Interviewer: The target is a RusA family endodeoxyribonuclease from Beograduvirus: MGAGRVFTMHIYKLPLPPSLNRIWRAVNGGVKLSKDARAWNAKAAAALPTGRVVTLKGRLRVTIFVHGPLKLKAVAFDIGNREKILCDLLTKQRVWEDDSQIDELLIFRGACEGQGFVVVQIEELT

The starting design is a 64-residue minibinder: MSNKITIEQAKLFLKHMAEHIGDKEEFKEMGDKFYKAFKAQGYSDEYLKKFKKIVKKVLKKYDQ

The predicted pose of the binder on its target:
């Protein structure tokens, strides 16, 4: 009954993605995902619901709350440069079809806590 | 490790959002959307009751 129902808003708690400068490493013949990025992808995929999830196909508002690790509480760390790996993961996991669906992207600083995490809120606009 | 947002984490989200959303009605709309999403995603009635109380408390601060 409820498993096939389409919802216009989703909220996920995921581990804190690595910063952009830690995502790729240069190798002979191109680039590859770093060890940190591969580890994060695995943890984030496991944190997403395992049931049947309807892939969002409309225009999206995506809001990301970035919670740094507690050790960075006294440092005004950048809240940007983590969203690309996050959106790539959500695309790969078929939460939506493609990043181009995102019409509005909002990023907010959350309180530092533990090892850090993000909360991702996804709303269909149409 | 739990994939669900704790009520304390939600409280912090709402407090931070209130610092950045100047319009009371816009904040209320955001709170209502979160409530509906939490309910659809299986958060308990106890959690939803606590969340709504926090939203109401933050909304009162806009009146000051």
């Amino acid at each position: 009954m409820g498993a096939g129902r389409v919802f216009t808003m989703h909220i996920y708690k995921l581990p804190l993605p690595p910063s952009l400068n830690r995502i790729w490493r240069a190798v002979n013949g191109g680039v590859k995902l770093s060890k940190d990025a591969r580890a994060w992808n695995a943890k984030a995929a496991a944190a997403l619901p395992t049931g049947r999830v309807v892939t969002l196909k409309g225009r999206l508002r995506v809001t990301i709350f970035v919670h740094g690790p507690l050790k960075l509480k006294a440092v005004a760390f950048d809240i940007g440069n983590r969203e690309k790996i996050l959106c790539d993961l959500l695309t790969k996991q078929r939460v939506w079809e493609d990043d181009s669906q995102i019409d509005e992207l909002l990023i907010f600083r959350g309180a530092c806590e533990g090892q850090g995490f993000v909360v991702v809120q996804i709303e269909e606009l149409t | 490790m739990s994939n669900k947002i704790t009520i304390e984490q939600a409280k912090l989200f709402l407090k931070h959002m209130a610092e950045h959303i100047g319009d009371k009605e816009e904040f209320k709309e955001m709170g209502d959307k979160f409530y509906k999403a939490f309910k659809a995603q299986g958060y308990s009635d106890e959690y939803l009751k606590k969340f709504k109380k926090i939203v109401k408390k933050v909304l009162k601060k806009y009146d000051q």

How does it sit?

Designer: Two helices lie against the target's strands. On the first, binder Met17 and His20 rest on target Phe65 and Phe108. On the second, binder Phe34, Ala37 and Phe38 gather around target Ile11. Nothing here has been assayed; every structure and every effect on binding is a model's prediction. Each candidate carries mutations in the binder and is compared with the template, the best design so far.

Interviewer: How does a candidate with leucine in place of Ile5 and asparagine in place of Gln9 rank?

Designer: Below the template in predicted binding. Binder Ile5 touches target Val119, while Gln9 hydrogen-bonds to target Lys13 and Glu113. The shorter asparagine may not reach as far, but the candidate has no reliable pose, and neither mutation can be singled out.

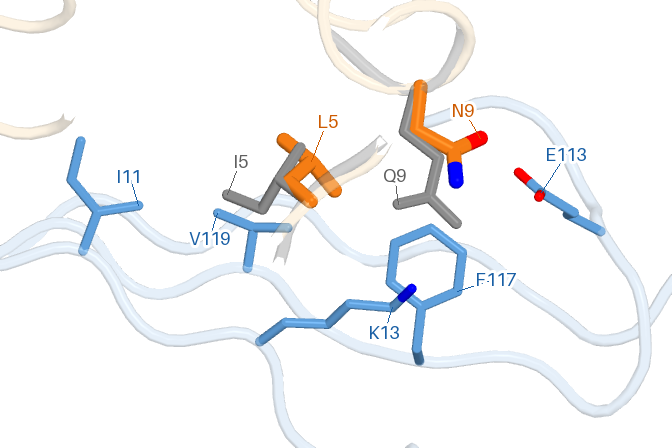
Leucine 5 and asparagine 9 overlaid on the template's pose, old side chains gray and new ones orange, with target Lys13, Glu113 and Val119 in blue. Dashes in these pictures mark polar contacts in a single prediction; only those that persist from model to model count as bonds in the text.

Interviewer: Would serine in place of Gln41 be preferred?

Designer: No, the template is predicted to bind better. In the starting pose, Gln41 hydrogen-bonds to the backbone of target Ile11. Serine is plausibly too short for that, though no dependable pose emerges to confirm it.

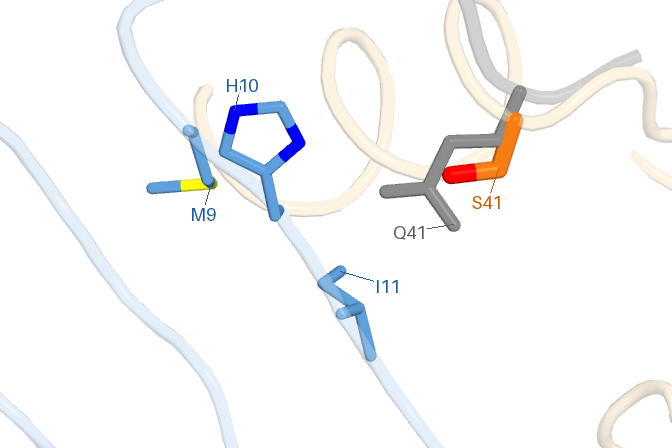
Serine in place of Gln41, overlaid on the template's pose beside target Met9, His10 and Ile11.

Interviewer: Is binding worse with methionine in place of Phe34 and valine in place of Ala37?

Designer: No, it is predicted to be far better, and both mutations enter the template. Methionine keeps the contacts with target Ile11 and Gln121 and adds Met9, while valine covers target Met9 and Ile11 as alanine did. The binder shifts, gaining contacts that include a backbone hydrogen bond from its Lys4 to target Lys13, although its Lys33 loses a salt bridge to target Glu123. A flexible chain beside a larger hydrophobic neighbour may fit this patch more closely, but the credit belongs to the pair.

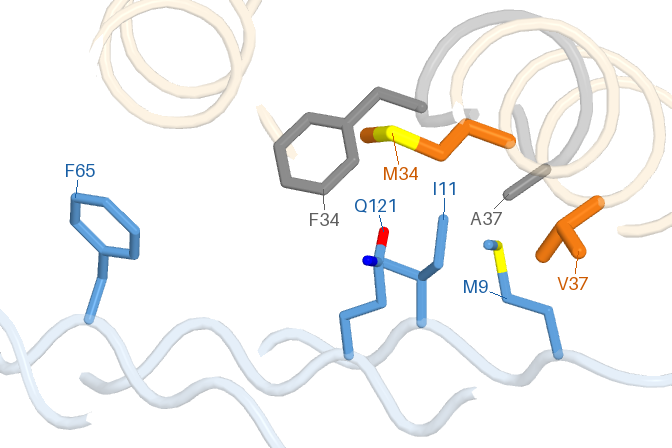
Methionine 34 and valine 37 with target Met9, Ile11 and Gln121.

Interviewer: Are leucine in place of Met1 and tyrosine in place of Met34 tolerated?

Designer: No, predicted affinity falls sharply. Binder Met1 lies against target Leu14, Pro15 and Phe117, and Met34 against target Met9, Ile11 and Gln121. A rigid, polar-tipped ring may fit poorly at 34, but the candidate cannot be placed reliably, and either mutation could be responsible.

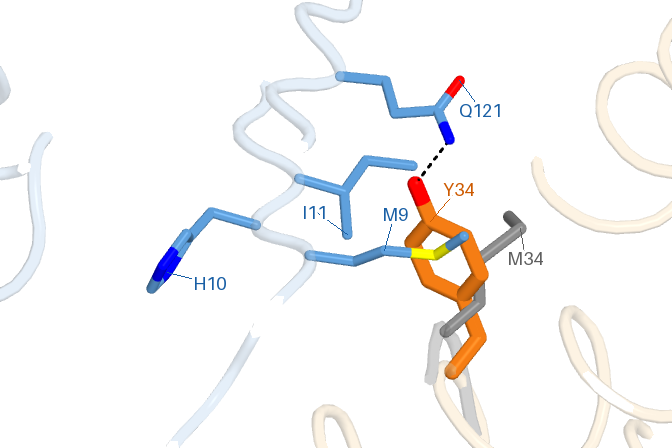
Tyrosine in place of Met34, with target Met9, Ile11 and Gln121.

Interviewer: Where do valine in place of Asn3 and arginine in place of Met30 rank?

Designer: Far below the template, as computed. Binder Asn3 touches target Ala47, and Met30 rests on target Glu123. Arginine might be repelled by nearby target Arg61, but with two mutations and no settled pose, that is a guess.

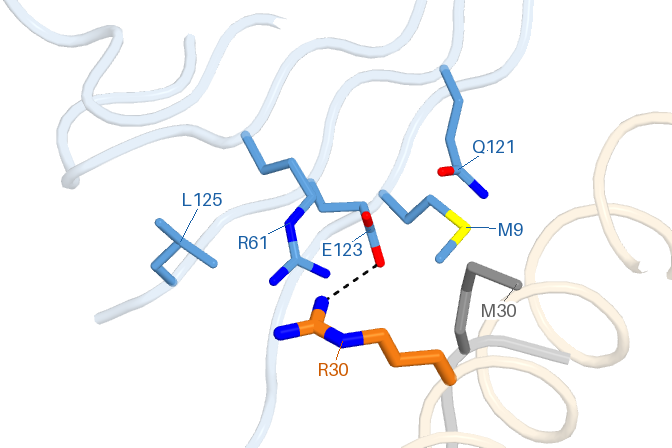
Arginine in place of Met30, with target Met9, Arg61 and Glu123.

Interviewer: Would methionine in place of Phe13 be preferred?

Designer: Yes, it is expected to bind better, and it is carried forward. The ring on the first helix touches target Thr63, Phe65, Val119 and Gln121, whereas methionine keeps only Phe65 and Val119. Elsewhere, binder Lys33 regains its salt bridge and Met30 reaches target Met9. Perhaps the slimmer side chain lets the second helix settle.

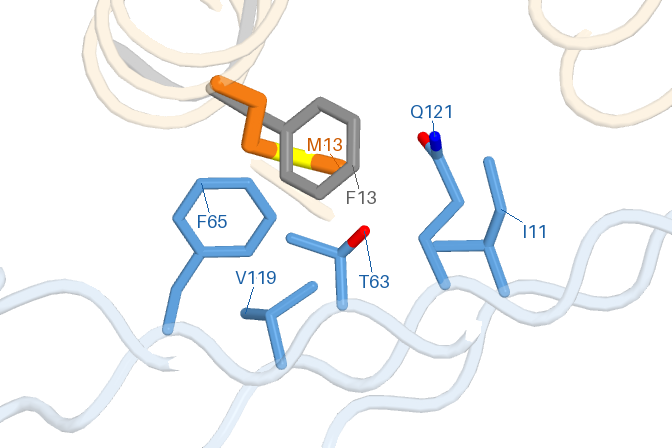
Methionine in place of Phe13, with target Thr63, Phe65, Val119 and Gln121.

Interviewer: Is binding worse with aspartate in place of Lys4 and asparagine in place of Ile5?

Designer: Yes, far worse in the prediction. Binder Lys4 bonds through its backbone to target Lys13, and Ile5 nestles among target Ile11, Lys13 and Val119. A polar residue at 5 probably weakens that hydrophobic anchor, though the pose is uncertain and aspartate may contribute.

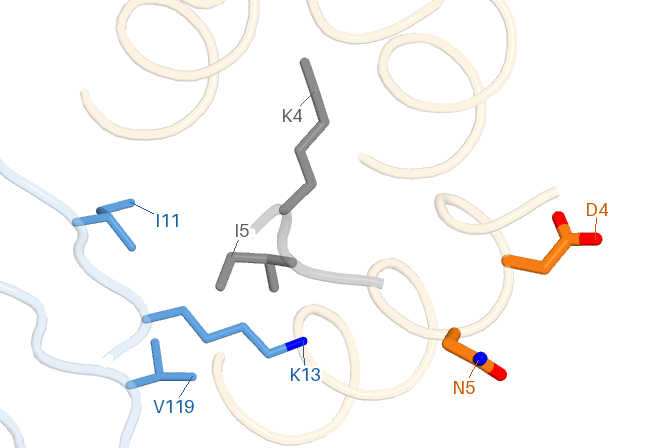
Aspartate 4 and asparagine 5, overlaid on the template's pose beside target Ile11, Lys13 and Val119.

Interviewer: Is phenylalanine in place of Gln41 tolerated?

Designer: Yes, with predicted affinity about unchanged, so the template stays. By now Gln41 only grazes target Ile11. The ring finds target Pro49 instead, apparently a peripheral contact worth little.

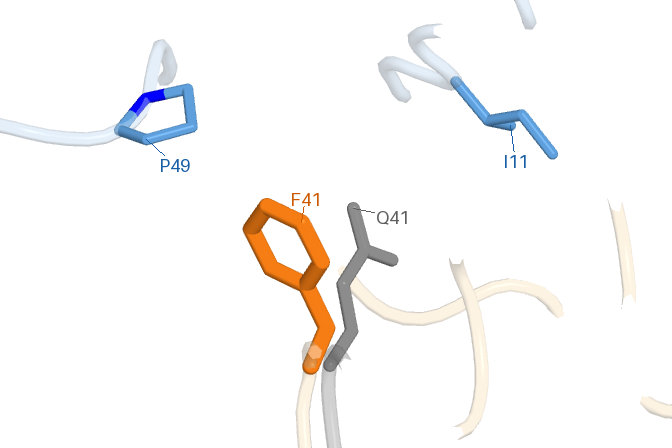
Phenylalanine in place of Gln41, with target Ile11 and Pro49.

Interviewer: How does phenylalanine in place of Glu26 rank?

Designer: Far below the template in modelled binding. Glutamate, on the second helix, forms a salt bridge with target Arg61, while phenylalanine finds no lasting partner. Hydrogen bonds from binder Lys4 and His20 also disappear, suggesting that the charge pair helps position the whole binder.

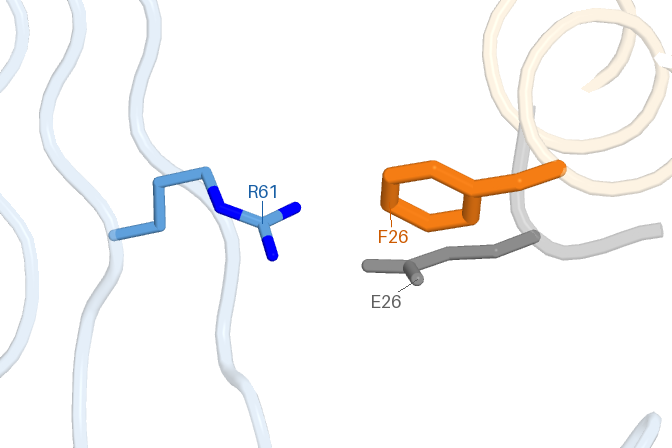
Phenylalanine in place of Glu26, with target Arg61.

Interviewer: Would tyrosine in place of Glu26, with glutamine in place of Glu29, be preferred?

Designer: No, the prediction favors the template. Tyrosine lies against target Arg61 and hydrogen-bonds to it and to Glu123, but these neutral contacts seem not to replace the salt bridge. Position 29 has no stable contact either way, although its lost charge could matter.

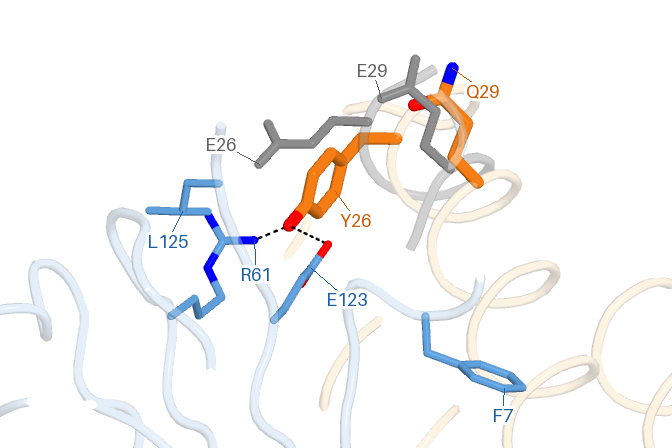
Tyrosine 26 and glutamine 29 with target Arg61 and Glu123.

Interviewer: Is binding worse with isoleucine in place of Lys33 and threonine in place of Gln41?

Designer: Yes, it is computed to be much worse. Isoleucine still touches target Phe7 and Met9 but cannot form lysine's salt bridge to Glu123. Threonine gives up the faint contact with target Ile11. The missing charge is a plausible cause, though this pair does not isolate it.

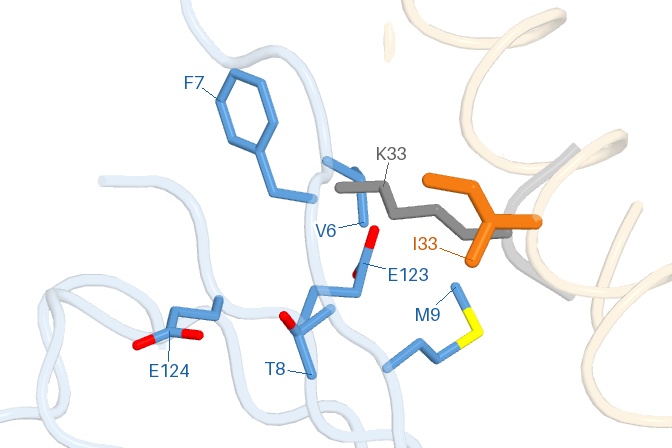
Isoleucine in place of Lys33, with target Phe7, Met9 and Glu123.

Interviewer: Is methionine in place of Gln41 tolerated?

Designer: Yes, expected affinity is about level, and the template keeps glutamine. Both side chains merely brush target Ile11, so this position appears to contribute little in the current pose.

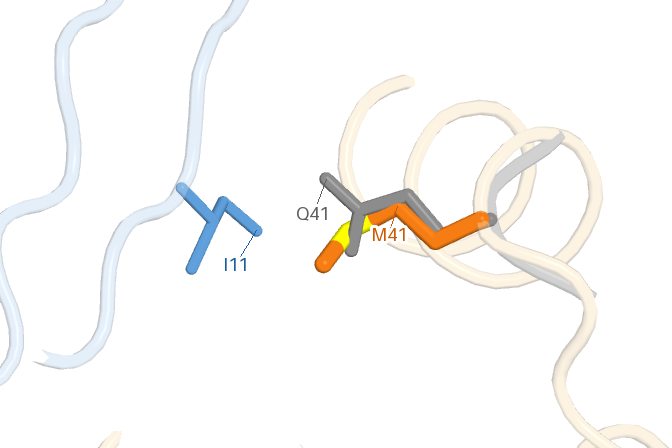
Methionine in place of Gln41, with target Ile11.

Interviewer: Where do alanine in place of Lys4 and aspartate in place of Met17 rank?

Designer: Far below the template in predicted binding. Alanine preserves the backbone bond to target Lys13. Aspartate trades methionine's packing on target Thr63 for a hydrogen bond to Gln121. Burying a charge is costly, which makes aspartate the likelier cause without proving it.

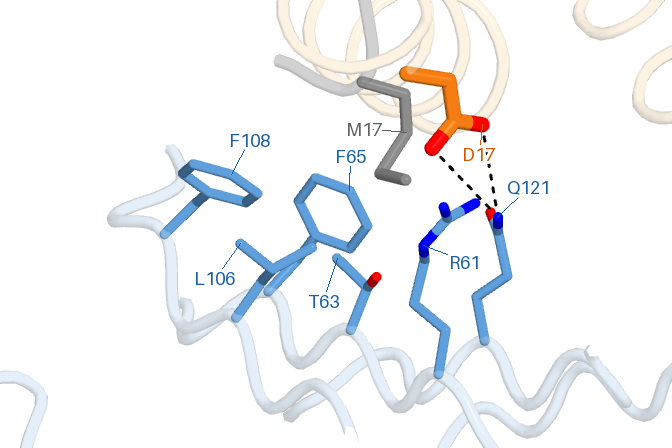
Aspartate in place of Met17, with target Thr63, Phe65, Leu106 and Gln121.

Interviewer: Would arginine in place of His20 be preferred?

Designer: No, the template is modelled to bind better. Histidine hydrogen-bonds to target Glu104 and leans on Leu106. Arginine loses both and lies against target Arg61, where the positive charges presumably repel.

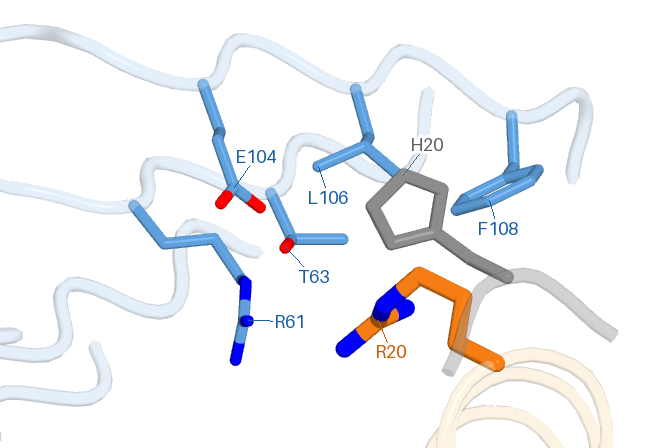
Arginine in place of His20, with target Arg61, Glu104 and Leu106.

Interviewer: Is binding worse with valine in place of Ile5 and phenylalanine in place of Leu12?

Designer: No, predicted binding improves, and both join the template. Valine keeps target Val119 while letting go of Ile11 and Lys13. Leucine only skims the target, whereas phenylalanine settles against its Phe65 and Gly110. The ring may fill spare room, but the mutations are not assessed separately.

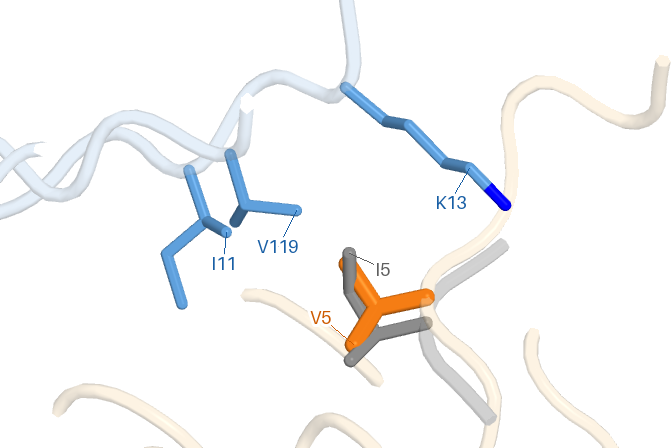
Valine in place of Ile5, with target Ile11, Lys13 and Val119.

Interviewer: Are glutamine in place of Met1 and lysine in place of Met30 tolerated?

Designer: No, a large loss of affinity is predicted. Glutamine abandons methionine's contacts with target Lys13 and Phe117. Lysine retains the packing at 30 and even forms a salt bridge with target Glu123, but sits close to Arg61. Repulsion there, the lost packing at position 1, or both may outweigh the new bridge.

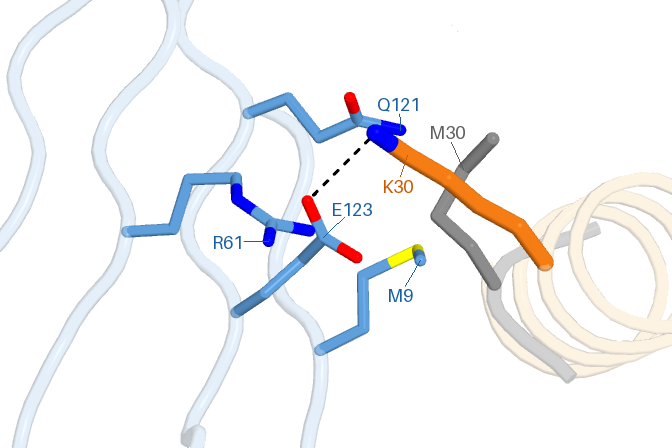
Lysine in place of Met30, with target Met9, Arg61 and Glu123.

Interviewer: How does proline in place of Met30 rank?

Designer: Far below the template, by prediction. Proline hardly reaches target Met9 and Glu123, which methionine covers, and it may also distort the second helix. Binder Met17 and Ile21 lose contacts too.

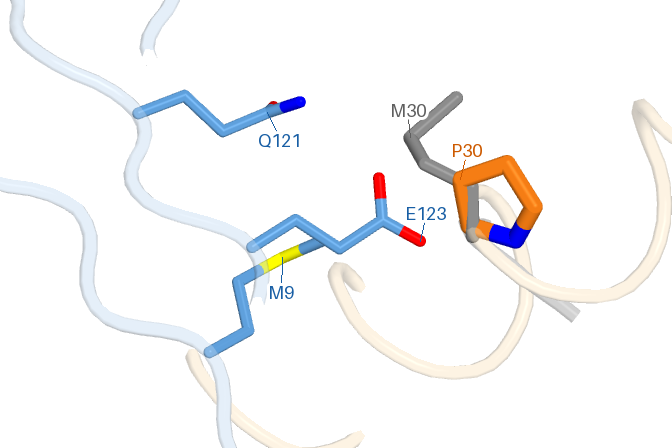
Proline in place of Met30, with target Met9, Gln121 and Glu123.

Interviewer: Would isoleucine in place of Phe12, with phenylalanine in place of Met34, be preferred?

Designer: No, the template is expected to bind far better. Isoleucine touches target His67 instead of Phe65 and Gly110. Phenylalanine at 34 keeps methionine's partners, yet binder Met13 and Met17 lose packing. The ring might prop the first helix away, though the mutation at 12 could equally explain it.

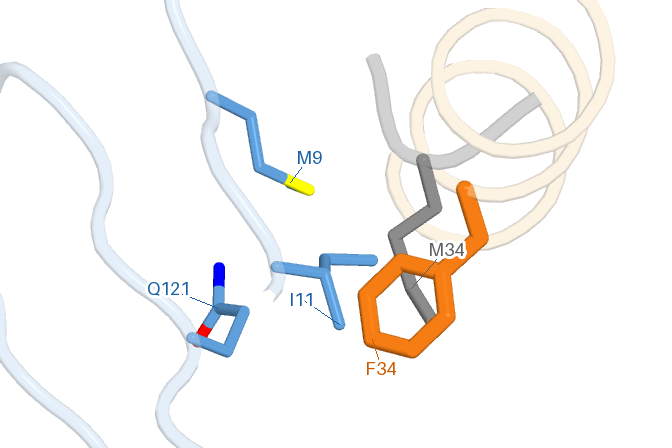
Phenylalanine in place of Met34, with target Met9, Ile11 and Gln121.

Interviewer: Is binding worse with isoleucine in place of Lys33 alone?

Designer: Yes, predicted binding is weaker. Contact with target Met9 survives, but the salt bridge to Glu123 and a hydrogen bond to the backbone of Glu124 are gone. This supports the inference that lysine's charged tip matters.

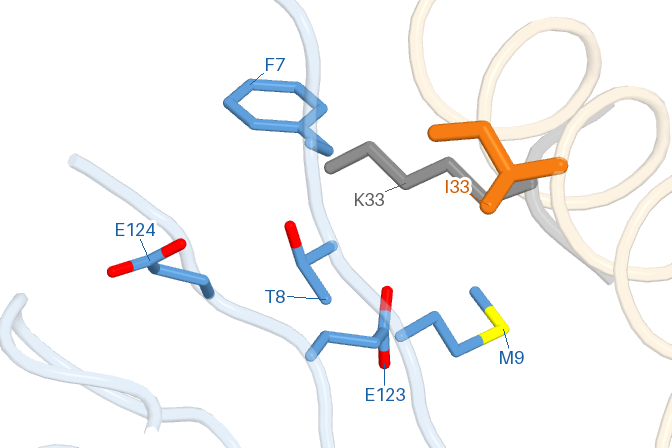
Isoleucine in place of Lys33, with target Met9, Glu123 and Glu124.

Interviewer: Which design comes out best overall?

Designer: The one carrying Val5, Phe12, Met13, Met34 and Val37. It is predicted to bind far better than the start, with a confidently modelled interface: MSNKVTIEQAKFMLKHMAEHIGDKEEFKEMGDKMYKVFKAQGYSDEYLKKFKKIVKKVLKKYDQ

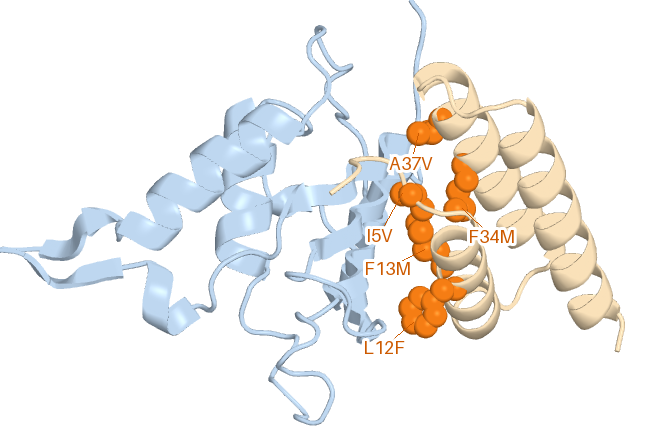
The whole final complex, target pale blue and binder pale orange, with side chains that differ from the start as orange spheres.

Interviewer: What does this target want from a binder?

Designer: The predictions favor a flexible hydrophobic centre over its strands. That means methionine at 13 on target Phe65 and Val119, at 17 on target Thr63 and Leu106, and at 30 on target Met9 and Glu123. Binder Met34 and Val37, favored as a pair, cover target Met9 and Ile11. Binder Val5 and Phe12, also favored together, reach target Val119 and Phe65 respectively.

Around that centre, they favor matched polar partners: binder Glu26 with target Arg61, binder Lys33 with target Glu123, and binder His20 with target Glu104. Position 41 accepts phenylalanine or methionine once the pose has shifted.

They argue against removing either salt bridge, bringing positive charge near target Arg61, or putting proline at 30. Less certainly, because the evidence comes from paired mutations, they also disfavor aromatic rings at 34 and polar or charged side chains at 1, 5 and 17.